Mutating a minibinder against a PIN domain nuclease

The target is a PIN domain nuclease from a toxin-antitoxin system of Alphaproteobacteria.

Target sequence: MSNRVVLDASALLALIKNEPGAPLVAAALPDSMMSTVNYAEVLGKLSDDGWPHDVAANAVRSLGFEVVDFNIAQAEAAGRLRSVSRQAGLSLGDRACLALGLASGLAVLTADAAWVRIADQVGLAITDIRNR

Starting binder sequence: MTKEEKIEKLIDNLADVVLMFKSGVVLDEDKAISFLQGVMYLLEATDVTMEDIMKRAEEKKKAQ

Predicted starting complex, target first:
């Protein structure tokens, strides 16, 4: 049975930058998915880190995970998450990730411990890749 | 897509990245190394080896 997951930008960046949690992300990656919003965040962060844009895009896309368009239903779900996510300091991009998790019925991987505190309120299984 | 087809696509895509890194793109070596270390973790979850990827990259380079 596949353990498909949704990846937050911070989780994928941990793999790309070889940070704590990278092996856990790698094991999940072949069957994982990411919102186009979080994909944009990853590319932006790599740009901040000095990656030429086309190099970053090609490297990220080579990893074989699925990128899923952020649609209207997900946007509405992200809107509904504002009060709960604001308590934990989550951005719109973070809510896009959670919205994909809800739409797909899949657990979410993140490197941000704050997400674990709201997992029950959101209605998702959330794993902090740095806290085994 | 079958498991075998996904594996072939992964090898092809990563071979293209290796060729891209070797082409003299402006990227600090430490960033390329960190990415490839992450790739090594990914490969441990598959039957694909770094040798498979490097061999494919050489084949693709010669075909260019």

All structures and binding effects described here come from computation, not measurement.

The first design mutates binder Gly38 to Phe in helix 2, where the glycine lies just within reach of target Leu15 and Ala26. Set against the template (the best design so far, here the starting binder), this variant is predicted to be a much weaker binder. No reliable pose emerges, probably because the helix sits too close to the target to admit a ring.

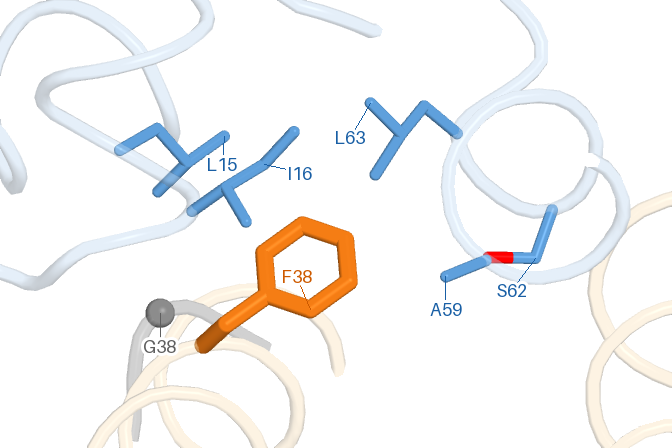
Gly38 to Phe near target Leu15, Ile16 and Leu63, with the old side chain gray, the new one orange and target residues blue. Here and below, any dashes link polar atoms that lie close in one sampled model; the text goes by what most predictions agree on, which may be fewer bonds.

Binder Ala45, a loop residue grazing target Ala27, is changed to Ser. The variant is expected to bind more strongly and becomes the template. The serine only brushes target Pro30, while binder Val17 gains packing against target Asn58 and Ala59, and binder Leu27 against target Pro52. The benefit may come from a shift in overall fit.

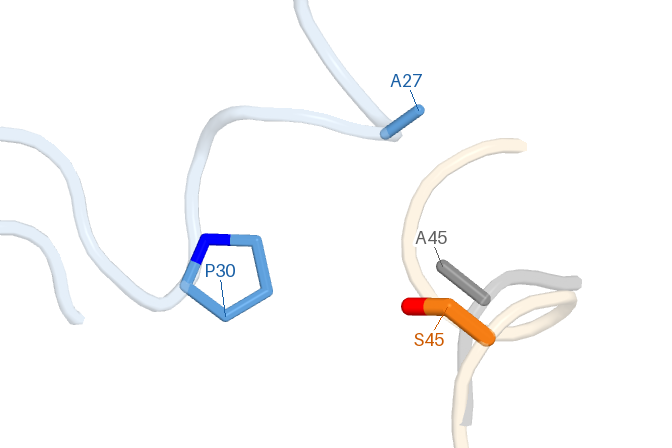
Ala45 to Ser, with target Ala27 and Pro30.

Binder Leu27, in the loop between the helices, rests on target Trp51 and Pro52. Mutating Leu27 to Val makes for a worse binder in the prediction. Valine keeps Trp51 but trades Pro52 for target Val55, so leucine's length and shape seem to suit this spot better.

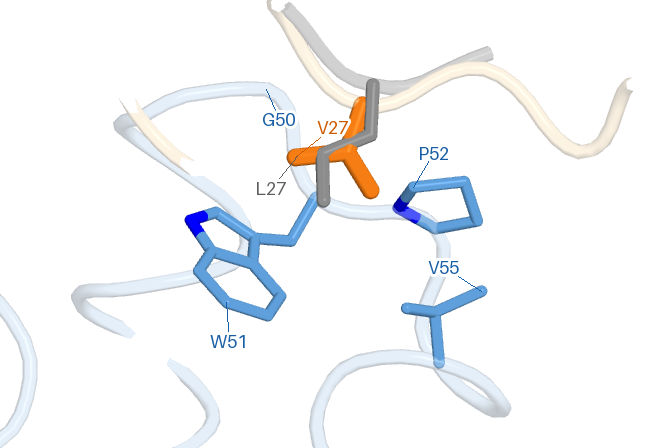
Leu27 to Val, with target Trp51, Pro52 and Val55.

The next design takes binder Gly38, beside target Leu15 and Ala26, to Ser. Grafting this onto the template is predicted to loosen its grip. Serine contacts Leu15 and hydrogen-bonds to its backbone, but binder Val17 loses target Asn58 and Ala59. Even a small side chain appears to disturb the close approach that glycine allows.

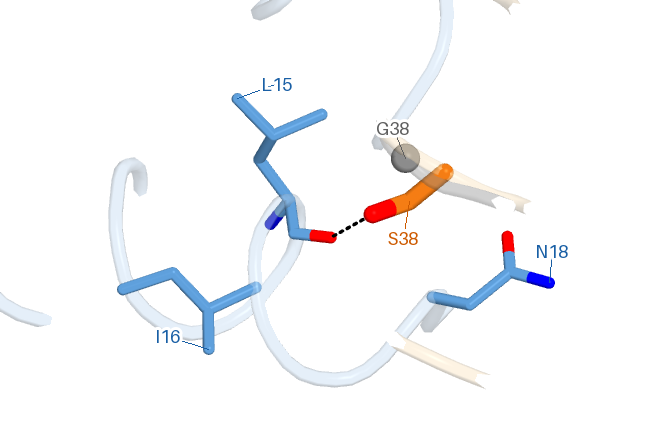
Gly38 to Ser, with target Leu15, Ile16 and Asn18.

Binder Met20, in helix 1, lies across target Asp54, Val55 and Asn58. The Met20 to Ala variant is computed to be a far weaker binder than the template. Alanine scarcely reaches Val55, and binder Val25 loses that residue too. The position probably needs a side chain long enough to span the gap.

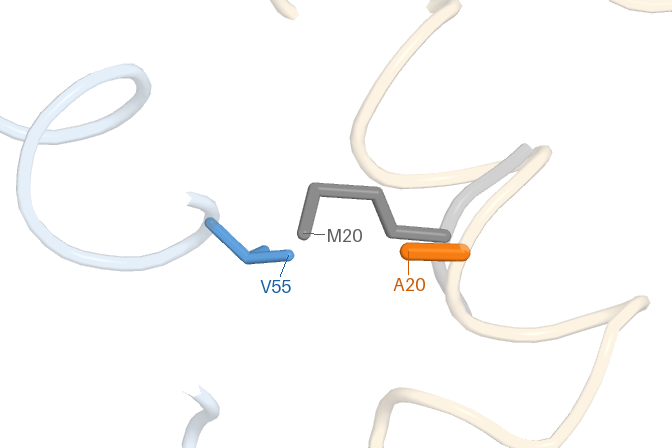
Met20 to Ala near target Val55, with the earlier binder laid onto the new pose.

Binder Leu27, which contacts target Trp51 and Pro52, is now mutated to Phe. Weaker binding is expected. The ring finds no lasting contact with the target. With the valine result, this suggests that the site selects for shape as well as hydrophobicity.

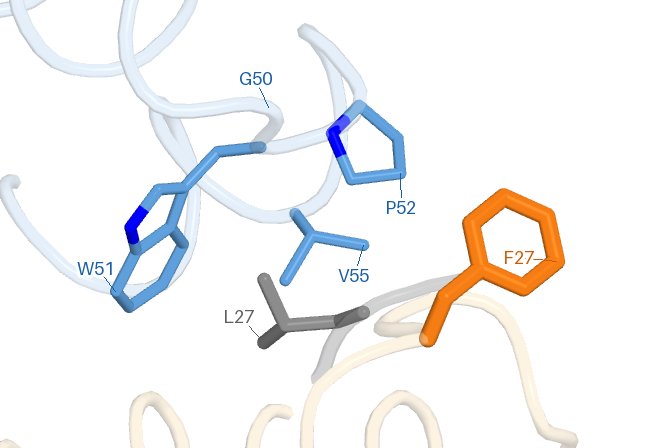
Leu27 to Phe, with target Trp51, Pro52 and Val55.

Binder Phe35, in helix 2, nestles among target Ile16, Trp51, Ala59 and Leu63, and makes a backbone hydrogen bond with Ile16. Changing Phe35 to Leu makes for a far worse binder in the model. The complex has no trustworthy pose. Leucine is hydrophobic too, but presumably cannot fill this pocket as the broad ring does.

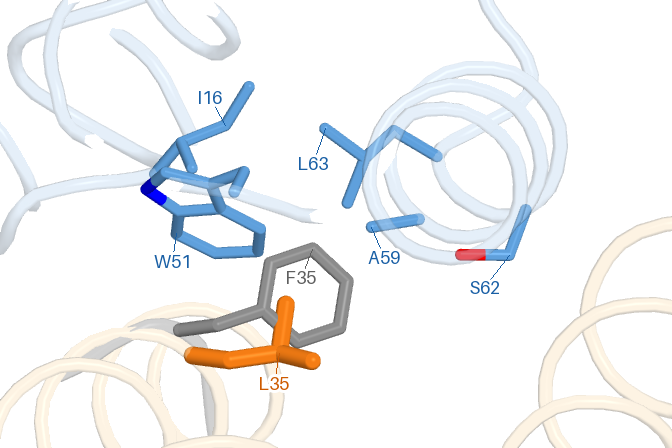
Phe35 to Leu, with target Ile16, Trp51, Ala59 and Leu63.

Further along helix 2, binder Tyr41 covers target Ala22 and Pro23. Mutating Tyr41 to Ser is predicted to loosen the template's grip greatly. Serine loses both and only grazes target Ala26, likely because it is too small and polar to cover this nonpolar patch.

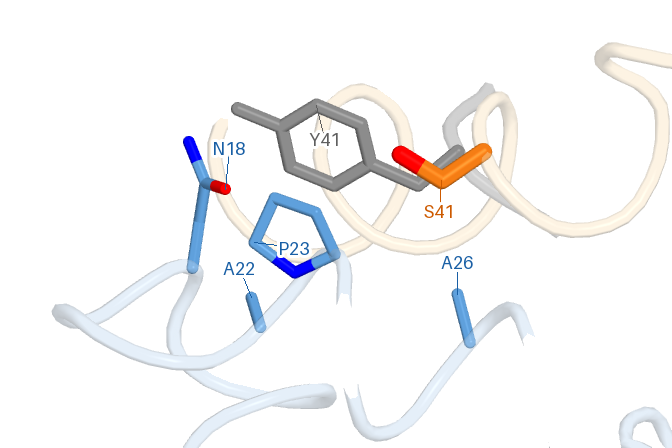
Tyr41 to Ser, with target Ala22, Pro23 and Ala26.

Binder Leu10, in helix 1, makes glancing contact with target Ser62 and Leu63. The Leu10 to Phe variant is modelled as a much weaker binder. The ring merely brushes Ser62, while binder Val17 loses target Asn58 and Ala59, and binder Phe21 loses target Trp51. The extra bulk may displace helix 1.

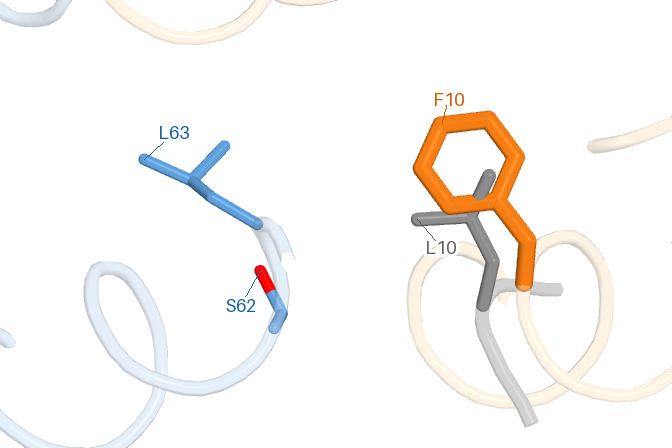
Leu10 to Phe, with target Ser62 and Leu63.

In the loop between the helices, binder Val26 skims target Gly50 and Pro52. The Val26 to Ile variant is predicted to bind more weakly than the template. Isoleucine still just reaches Pro52, and distant contacts are both gained and lost. These changes offer no clear explanation.

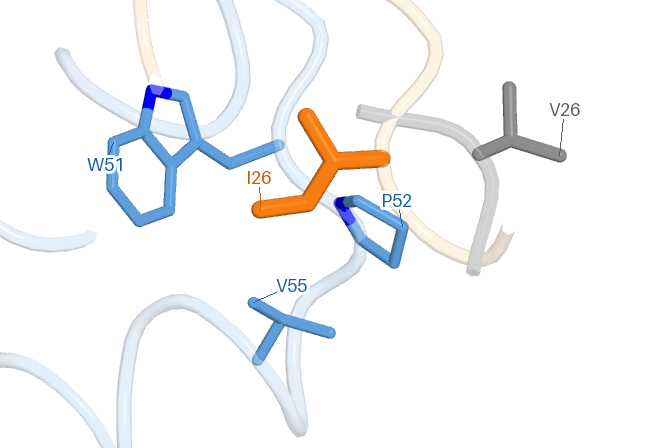
Val26 to Ile, with target Trp51, Pro52 and Val55.

Binder Phe21, in helix 1, leans on target Trp51 and Val55. Mutating Phe21 to Leu makes for a worse predicted binder. Leucine loses Trp51 and hardly meets Val55, suggesting that a large nonpolar ring is needed to reach both.

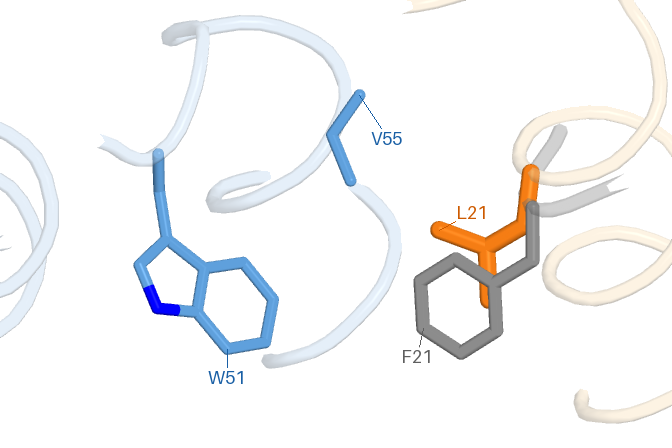
Phe21 to Leu, with target Trp51 and Val55.

Another design changes the same binder residue, Phe21, to His, again opposite target Trp51 and Val55. This is expected to weaken the template's hold severely. Histidine keeps no stable target contact. Although aromatic, it is smaller and more polar, probably a poor match for this hydrophobic surface.

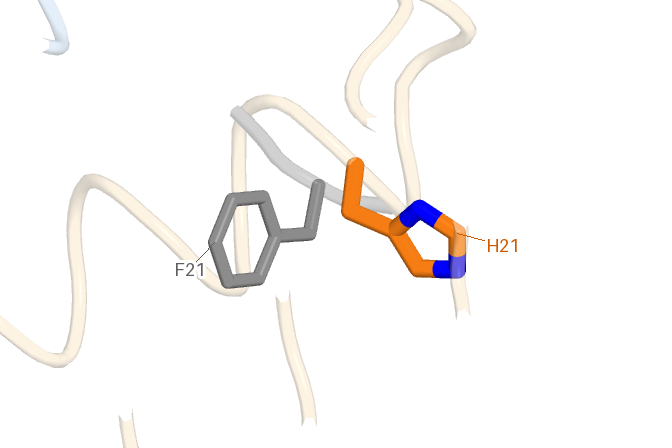
Phe21 to His, with the earlier binder laid onto the new pose.

Binder Val39, in helix 2, lightly touches target Leu63. The Val39 to Ala variant is predicted to be a stronger binder and becomes the template, retaining Ser45. Alanine keeps the light touch, while binder Tyr41 and Leu42 gain target Ala26, and binder Asn13 hydrogen-bonds to the backbone of target Ser62. A smaller side chain may let helix 2 settle better, but these same contacts appear in designs that fare worse, so they cannot explain the gain alone.

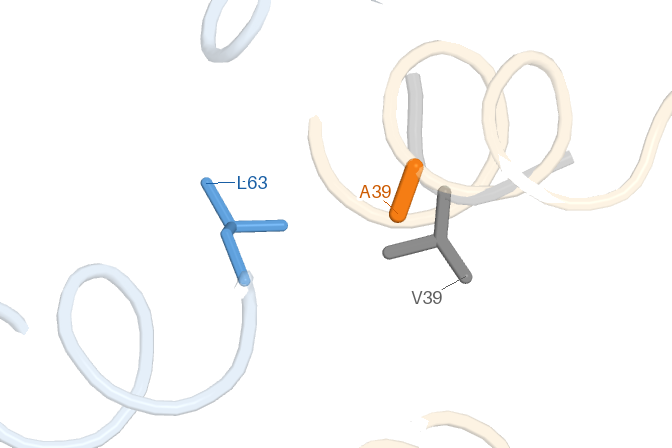
Val39 to Ala, with target Leu63.

In this template, binder Tyr41 lies over target Ala22, Pro23 and Ala26. The Tyr41 to Leu variant is expected to bind on par with the template, which stays as it is. Leucine keeps Ala22 and Pro23. Given the serine result, nonpolar bulk seems to matter here more than the ring or hydroxyl.

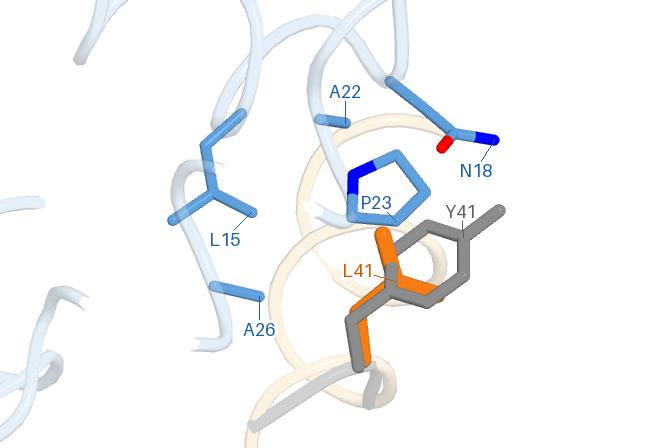
Tyr41 to Leu, with target Ala22, Pro23 and Ala26.

Binder Lys31, in helix 2, sits against target Asp49 and Trp51. Mutating Lys31 to Asp leaves predicted binding about the same, and the template keeps lysine. Aspartate holds on to Trp51 but loses Asp49. Since the charge can be reversed, attraction to Asp49 probably contributes little.

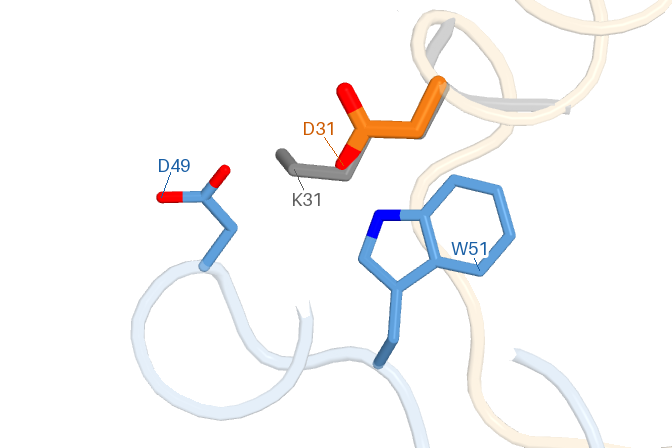
Lys31 to Asp, with target Asp49 and Trp51.

Binder Phe35, in the pocket of target Ile16, Trp51, Ala59 and Leu63, is next mutated to Ser. The template's grip is predicted to loosen drastically. As with leucine, no dependable pose is found. A small polar group would leave the pocket largely empty, supporting the idea that the ring anchors the interface.

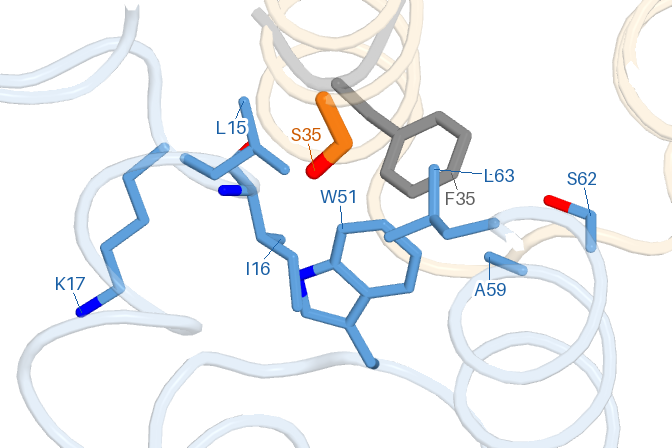
Phe35 to Ser near target Ile16, Trp51, Ala59 and Leu63, with the variant laid onto the earlier design's pose.

Binder Met20 now contacts target Val55 and Asn58. The Met20 to Gln variant is computed to be an equivalent binder and is not carried forward. Glutamine keeps both contacts and adds a hydrogen bond to Asn58. Compared with alanine, it suggests that reach is what counts, and that a polar tip is acceptable beside Asn58.

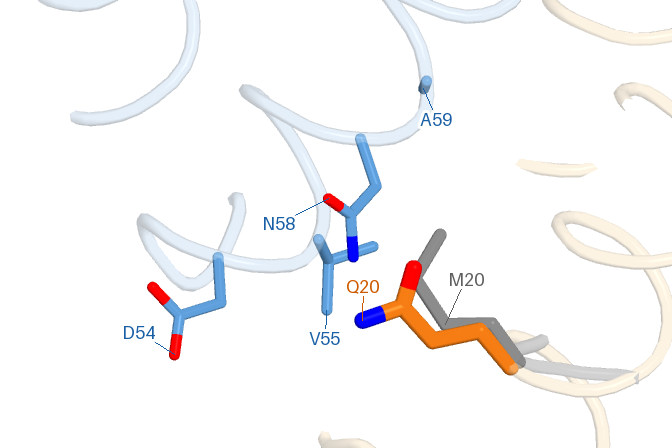
Met20 to Gln, with target Asp54, Val55 and Asn58.

Binder Thr46, a loop residue with no persistent target contact, is mutated to Val. Binding is expected to match the template's, so threonine stays. Valine also stays clear of the target, which probably explains the tolerance. A salt bridge between binder Lys6 and target Asp31 disappears without evident cost.

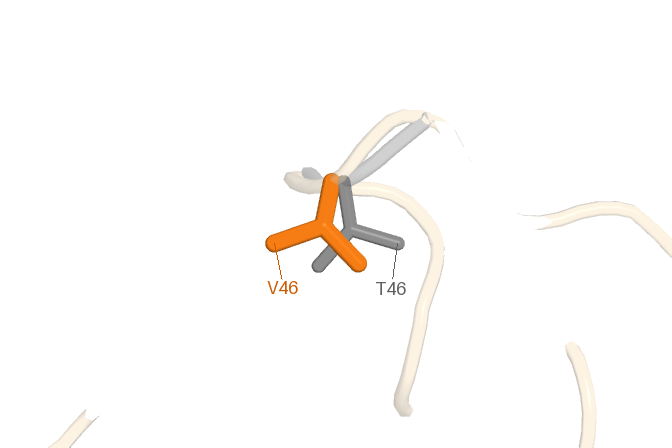
Close-up of Thr46 to Val.

The best design overall carries Ala45 to Ser and Val39 to Ala. It is predicted to bind far better than the starting binder, with a confidently modelled interface.

Final binder sequence: MTKEEKIEKLIDNLADVVLMFKSGVVLDEDKAISFLQGAMYLLESTDVTMEDIMKRAEEKKKAQ

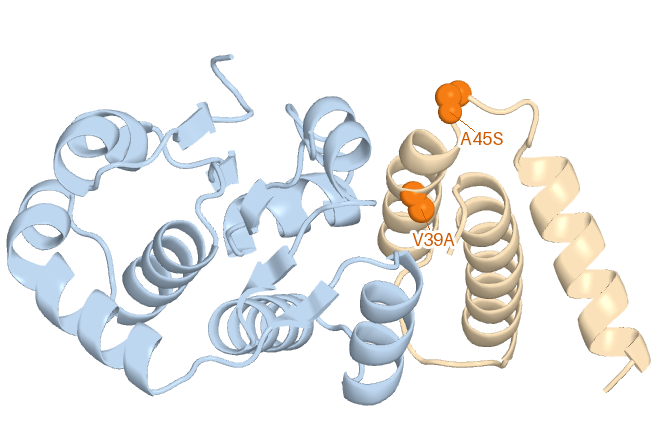
The whole final complex, with the target pale blue, the binder pale orange and the side chains that differ from the start as orange spheres.

The predictions favor an interface built on well-fitted hydrophobic side chains. Binder Phe35 fills the pocket of target Ile16, Trp51, Ala59 and Leu63, while binder Phe21 and Leu27 also gather around Trp51, and no replacement tried at these positions matches them. Binder position 20 needs a long side chain, Met or Gln, to reach target Val55 and Asn58. Binder position 41 needs nonpolar bulk, Tyr or Leu, over target Ala22 and Pro23.

At binder positions that only just meet the target, the predictions favor Gly38, Ala39 and Ser45, and disfavor enlarging Leu10 or Val26. Binder positions 31 and 46 tolerate the changes tried. The main things to avoid are shrinking the anchoring side chains, crowding the close approaches, and assuming that an added hydrogen bond will improve predicted binding.